The target is a phosphohydrolase from Pseudonocardiaceae: MLADQLVTPLGRRWSHVQAVAARAREVAAAVSEGEVETLVAAAWLHDIGYSAQIGHTRFHPLDGARFLRAQDWPESIVNLVAHHSGTRFEAEERGMSRELGEFPFADSPALDALVLADLTTGPSGERFSYDERISEILQRYPEDDPVHRTWVKAAPILKRAVKRAELRIAAASS

The starting design is a 70-residue minibinder: LRKEIYRKFKKNNPKATIEFAEKLAEYILVISAASSSSSSEEDIEEFQFNLIKSLLGLSSDDEAFEDFLQ

A model of the two together, with the target as the first chain:
Amino acid sequence: MLADQLVTPLGRRWSHVQAVAARAREVAAAVSEGEVETLVAAAWLHDIGYSAQIGHTRFHPLDGARFLRAQDWPESIVNLVAHHSGTRFEAEERGMSRELGEFPFADSPALDALVLADLTTGPSGERFSYDERISEILQRYPEDDPVHRTWVKAAPILKRAVKRAELRIAAASS
Amino acid sequence: LRKEIYRKFKKNNPKATIEFAEKLAEYILVISAASSSSSSEEDIEEFQFNLIKSLLGLSSDDEAFEDFLQ
């Protein structure tokens, strides 16, 4: 077989990406009208770094962001891909914080909205609450596992990002 | 050069950047995975170029697009 269109991990990844992009549109009131394009485009692109064609560090936020920068994508989109959903905590685990630092980090309304969209969407496109998603991750990994400890650090920070996005949505609907 | 293509793309349709991102993500995560033996960065660049041309509604004979490419 030269190709297998039923490659399950990337097939579920595509379903996840589609759901995150749809969720990003649903939560677009969290950003100004001029940022909607940036938010939704980043949602579509945030996981392209999982493809072996994109890069070879095995750290998808870095590989994706580097590819897009090399292809002259706007830096606003590139930086969202680099920093989606607390990737700096994963970078620490992988020893790649310096490399991820090639892309400036800022707690922007667009990043907060992308975090909301991504972390309320399951790996196959399921809809979760943020707390349900984090609880499931923490239950899956024992307390002495590096993944568990990483998410214990990340979860309260990302929850504040989600809360900021939710507050912006509520303010826009008044 | 590619920045000029992207700026032209965005200027013609504010939502065209989203469609470009969607189609590129599909190509990378779905289409290229099915053809893993033949995919390269050059193939992705060619796909992007042809996709932008298609999304802008430009033909190969459009002087503005050809001038932009030079």
């Amino acid at each position: 077989m030269l190709a297998d269109q039923l490659v399950t991990p990337l097939g579920r990844r595509w379903s996840h990406v589609q759901a995150v992009a749809a969720r990003a549109r649903e939560v677009a009131a969290a950003v100004s009208e001029g940022e909607v394009e940036t938010l939704v485009a980043a949602a579509w692109l945030h996981d392209i770094g999982y493809s072996a064609q994109i890069g070879h560090t095995r750290f998808h936020p870095l590989d994706g962001a580097r590819f897009l920068r090399a292809q002259d994508w706007p830096e606003s989109i590139v930086n969202l891909v680099a920093h989606h959903s607390g990737t700096r905590f994963e970078a620490e685990e992988r020893g790649m914080s310096r490399e991820l630092g090639e892309f400036p980090f800022a707690d922007s309304p667009a990043l907060d909205a992308l975090v909301l969209a991504d972390l309320t969407t399951g790996p196959s496109g399921e809809r979760f609450s943020y707390d349900e998603r984090i609880s499931e991750i923490l239950q899956r990994y024992p307390e002495d596992d590096p993944v568990h400890r990483t998410w214990v650090k990340a979860a309260p920070i990302l929850k504040r990002a989600v809360k900021r996005a939710e507050l912006r949505i509520a303010a826009a609907s008044s | 050069l590619r920045k000029e293509i992207y700026r032209k793309f965005k200027k013609n349709n504010p939502k065209a950047t989203i469609e470009f991102a969607e189609k590129l993500a599909e190509y990378i995560l779905v289409i290229s995975a099915a053809s893993s033996s033949s995919s390269s960065e050059e193939d992705i660049e060619e796909f992007q170029f042809n996709l932008i041309k298609s999304l802008l509604g430009l033909s190969s004979d459009d002087e503005a697009f050809e001038d932009f490419l030079q």

The site is largely helical, with the target's hydrophobic W14, W44, L45, I48, F67 and W73 alongside polar E37, Q53 and Q71. The binder lays helix 2 across it, supported by helices 1 and 3. All structures and binding effects here are computed, so experiments might tell a different story. Each candidate is built on the baseline, the best design so far, and compared with it.

What do I18→N and E26→M in helix 2 do, together with I44→V in helix 3? The predicted effect is strongly negative. In the baseline, these positions meet the target's E37 and V40, W14, and Q53 and F67, respectively. The candidate cannot be placed reliably, so no single change can be blamed.

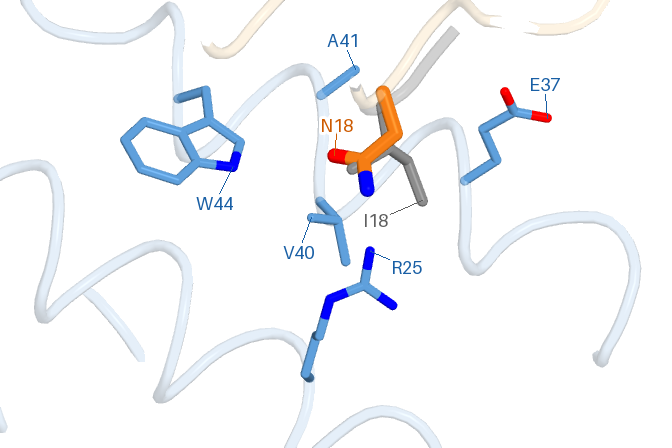
I18→N near target E37 and V40, with the old side chain gray, the new one orange and target residues blue. Here and below, any dashes link polar atoms that lie close in one sampled model; only those that persist from model to model count as bonds in the text.

How does L24→M in helix 2 fare with E41→D and I44→R in helix 3? This is a much poorer predicted binder, with no dependable pose. Binder L24 normally rests against target L45 and W73, and binder I44 against target Q53 and F67. A charge beside that phenylalanine may be costly, though it is not tested alone.

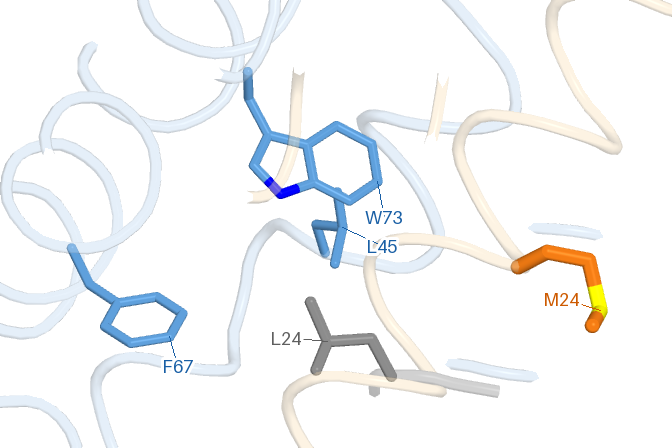
L24→M, overlaid on the baseline pose, with target L45, F67 and W73.

What about K10→S in helix 1 with E26→V? The pair is predicted to be harmful. Neither residue at position 10 holds a steady contact, and valine still touches target W14. However, the binder shifts, losing hydrogen bonds to target Q53 and Q71 and packing against F67, which may explain the decline.

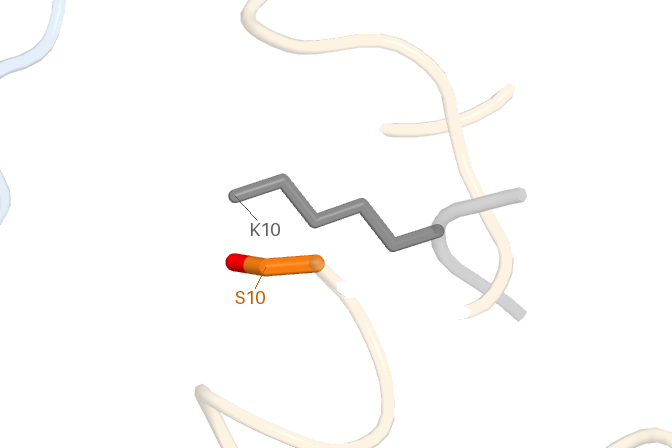
K10→S, with the old binder overlaid on the new pose.

What follows from E22→A, I28→F and V30→Q, all in helix 2? Predicted binding is about the same. Positions 22 and 30 stay on target W44 and W14. The larger F28 keeps target I48 and I54 while adding S51, Q53 and F67, but the wider contact brings no net gain.

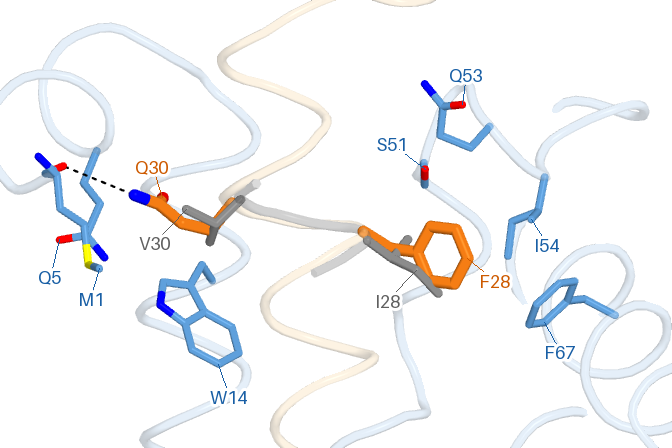
I28→F and V30→Q with target W14, S51, Q53, I54 and F67.

How does the binder respond to A25→L in helix 2 and S40→L in the following loop? It becomes a far poorer predicted binder. Both original residues only graze the target. L25 now presses on target W14, V17, W44 and I48, and L40 on target Q53. Binder L29 loses target I48 and binder V30 loses target W14, suggesting that bulk at 25 displaces its neighbours.

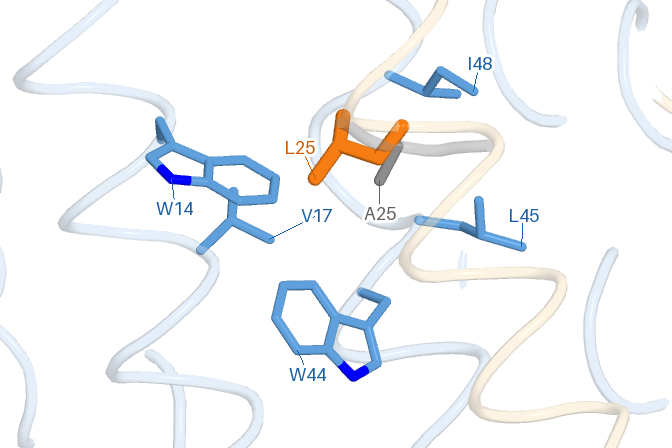
A25→L among target W14, V17, W44 and I48.

What happens with K3→L in helix 1 plus F20→L and A21→D in helix 2? They are predicted to be very harmful, and the pose becomes uncertain. Baseline K3 touches target D72, and F20 touches target W73. Binder A21 nestles against target A41, L45 and W73, so burying a charge there is a plausible but unproven cause.

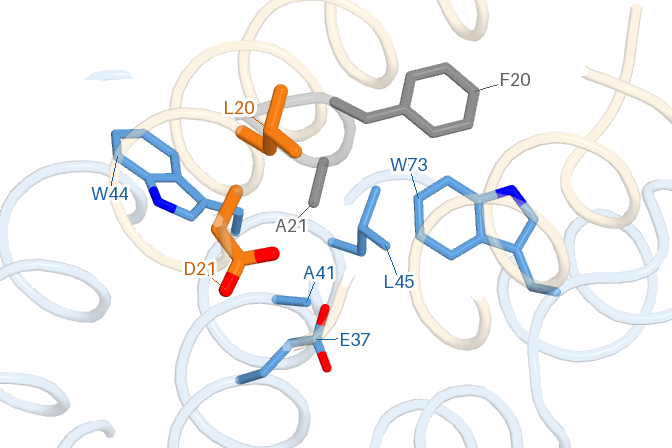
A21→D and F20→L, overlaid on the baseline pose, near target A41, L45 and W73.

Do P14→Y and E22→I in helix 2, with S39→T in the loop, make a difference? The predicted effect is neutral. Tyrosine reaches target E37, isoleucine stays on W44, and threonine nearly lets go of Q53. Elsewhere, a new hydrogen bond to target H56 may offset one lost to Q53.

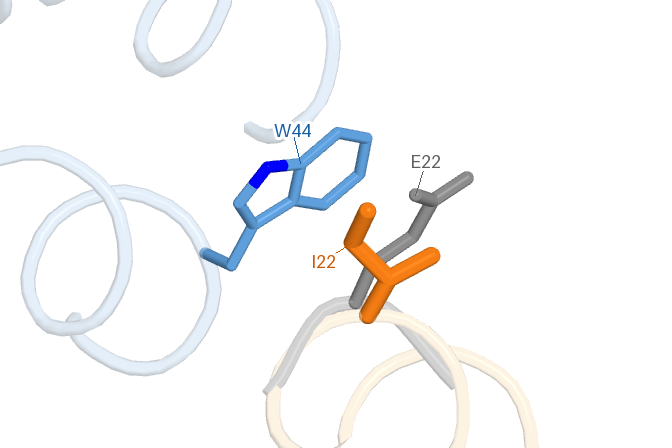
E22→I beside target W44.

What if I18→N is paired with E22→G? The predicted effect is sharply negative, and no reliable pose emerges. The original side chains cover target E37, V40 and W44. Both candidates carrying N18 fare badly, but asparagine and glycine each tend to weaken helices, so either could contribute.

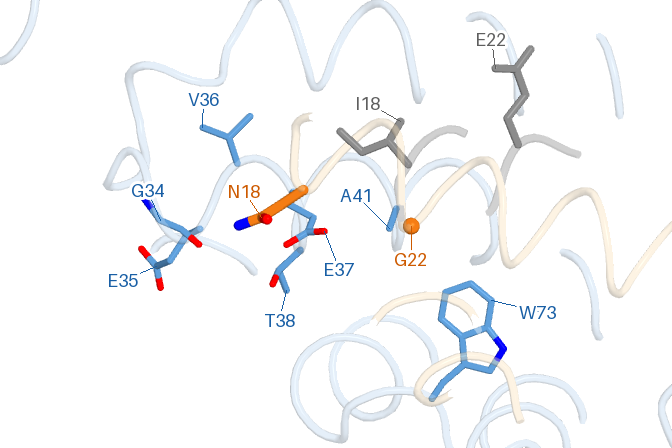
I18→N and E22→G, overlaid on the baseline pose, with target E37, A41 and W73.

Where do L24→F and A34→S in helix 2 lead? They are predicted to be harmless, without being helpful. Phenylalanine keeps target W73 and trades L45 for F67, apparently an even hydrophobic exchange. Position 34 has little contact to lose.

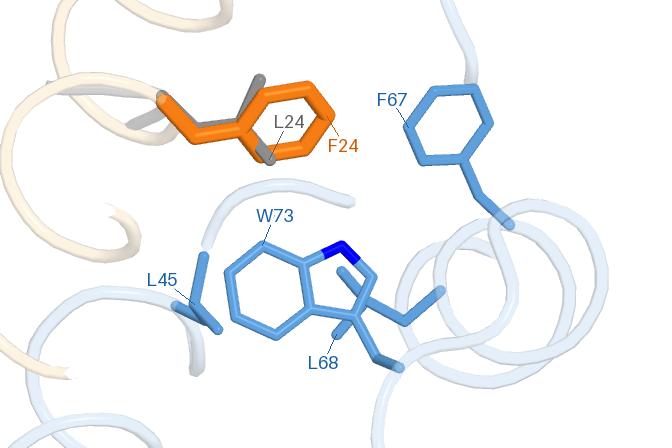
L24→F with target L45, F67 and W73.

What comes of K10→F in helix 1 and L29→F in helix 2? This candidate is a better predicted binder, and both changes enter the baseline. Where lysine has no lasting contact, F10 lies against target D72, W73 and P74. F29 retains leucine's target partners R13 and I48 and adds L10, W14, V17 and D47. Both rings seem to cover underused surface, though their contributions cannot be separated.

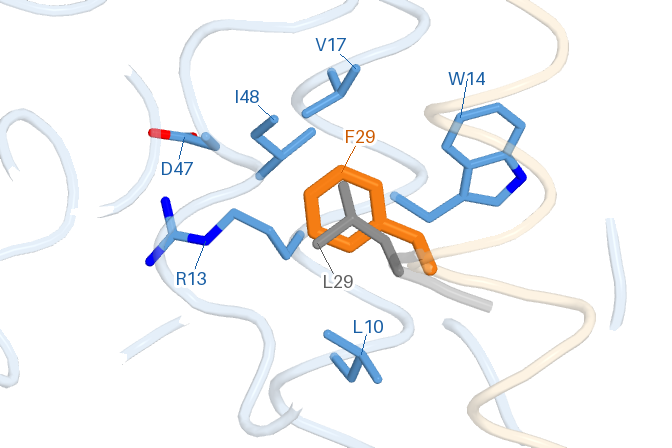
L29→F among target L10, R13, W14, V17, D47 and I48.

How do I18→E and E26→H compare with this baseline? Predicted binding hardly moves. Binder I18 now touches target R25, E37 and V40. Glutamate keeps V40 and forms a salt bridge with R25, but repulsion from E37 may cancel the benefit. Histidine preserves the contact with target W14.

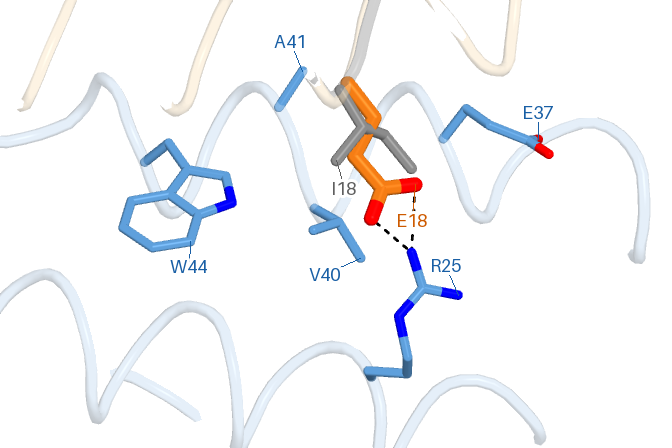
I18→E near target R25, E37 and V40.

Does combining E22→D with S39→R matter? The predicted effect is negligible. The shorter aspartate still reaches target W44. Arginine stays against target Q53 and adds a backbone hydrogen bond to it, without evident benefit.

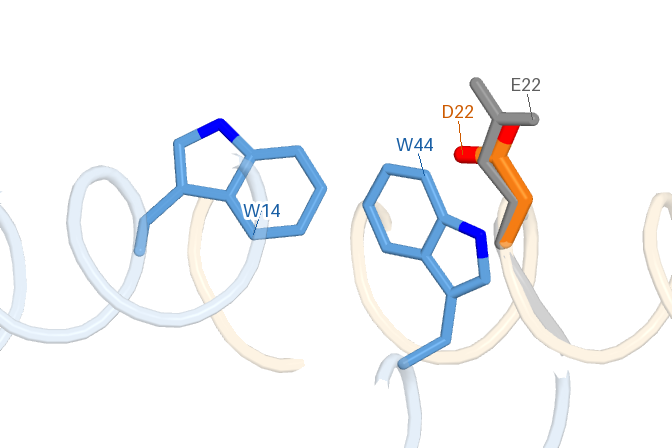
E22→D with target W14 and W44.

What results from Y6→N in helix 1 with K15→G and E26→H in helix 2? The predicted effect is positive, and all three join the baseline. Tyrosine leans on target Q71 and D72, whereas the small, polar asparagine hydrogen-bonds to the backbone of Q71. Position 15 still only brushes target E37, and 26 stays on target W14. Binder T17 gains packing and a backbone hydrogen bond with target E37, while binder F10 loses target D72. The new bonds may explain the gain, but no change is isolated.

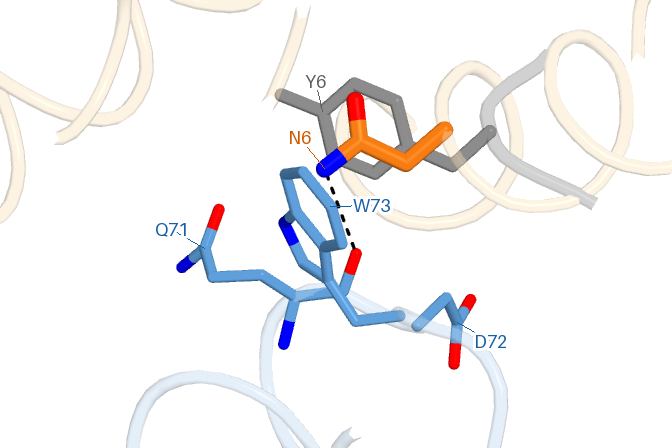
Y6→N beside target Q71, D72 and W73.

What do T17→I and I18→E in helix 2 bring, along with S39→A? Together they are predicted to be neutral. I17 trades the backbone bond to target E37 for added packing on W73, P74 and I77. E18 forms a salt bridge with target R25, and A39 scarcely reaches target Q53. Gains and losses appear to balance.

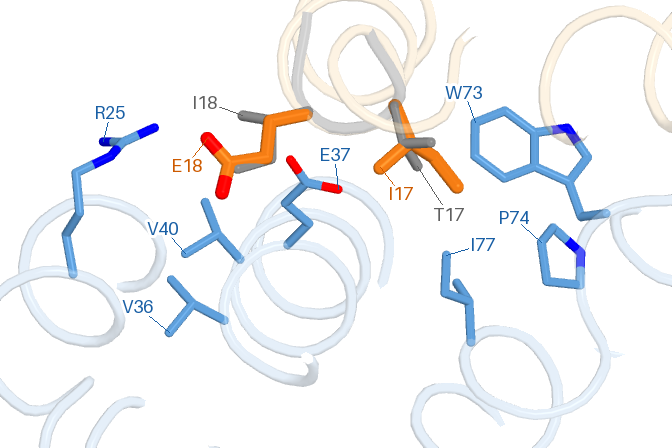
I18→E and T17→I with target R25, E37, W73, P74 and I77.

And if T17→I and I18→E come with I44→V instead? Predicted binding again stays level. Positions 17 and 18 make much the same exchanges, while the smaller valine keeps target Q53 and F67 but loses I54. Its tolerance here suggests that it does not sink the first candidate by itself.

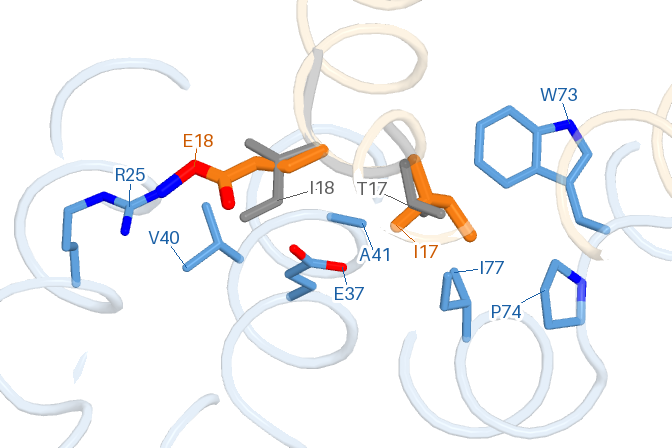
I18→E and T17→I near target R25, E37, V40 and W73.

How does I18→E do alongside the loop change D61→E? The result is a poorer predicted binder, so the baseline stands. E18 makes a salt bridge with target R25 and a backbone hydrogen bond with E37, and still touches V40. Position 61 has no stable contact in either form. These contacts do not explain the decline.

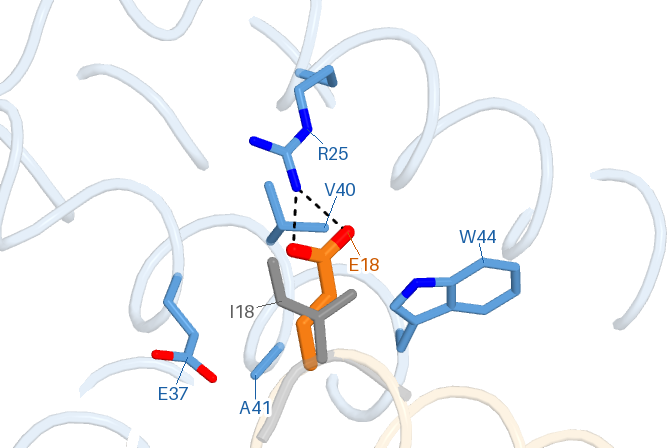
I18→E with target R25, E37, V40 and W44.

The best design carries Y6→N, K10→F, K15→G, E26→H and L29→F, and is a far better predicted binder than the start: LRKEINRKFFKNNPGATIEFAEKLAHYIFVISAASSSSSSEEDIEEFQFNLIKSLLGLSSDDEAFEDFLQ

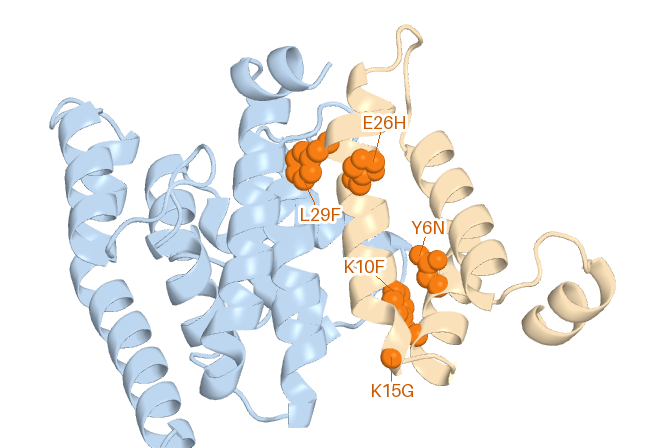
The final complex, with the target pale blue, the binder pale orange and side chains that differ from the start as orange spheres.

For this target, the predictions favor a hydrophobic face on binder helix 2: F20, A21 and L24 against target W73, I28 against target I48 and I54, and small alanine at 25. They favor aromatic rings at 10 and 29, tested only together, beside target W73 and W14 respectively. Around this core, the modelled interface uses hydrogen bonds from binder N6, T17, S32, E41 and Q48 to target E37, Q53, H56, Q71 and W73.

Binder positions 22 and 39 accept varied side chains, 24 and 28 accept phenylalanine, and 44 takes isoleucine or valine. Glutamate at 18 shows no predicted advantage over isoleucine, despite its salt bridge. The predictions argue against charge at 21 or 44, bulk at 25, asparagine at 18 and glycine at 22, although each warning comes from a candidate with several changes.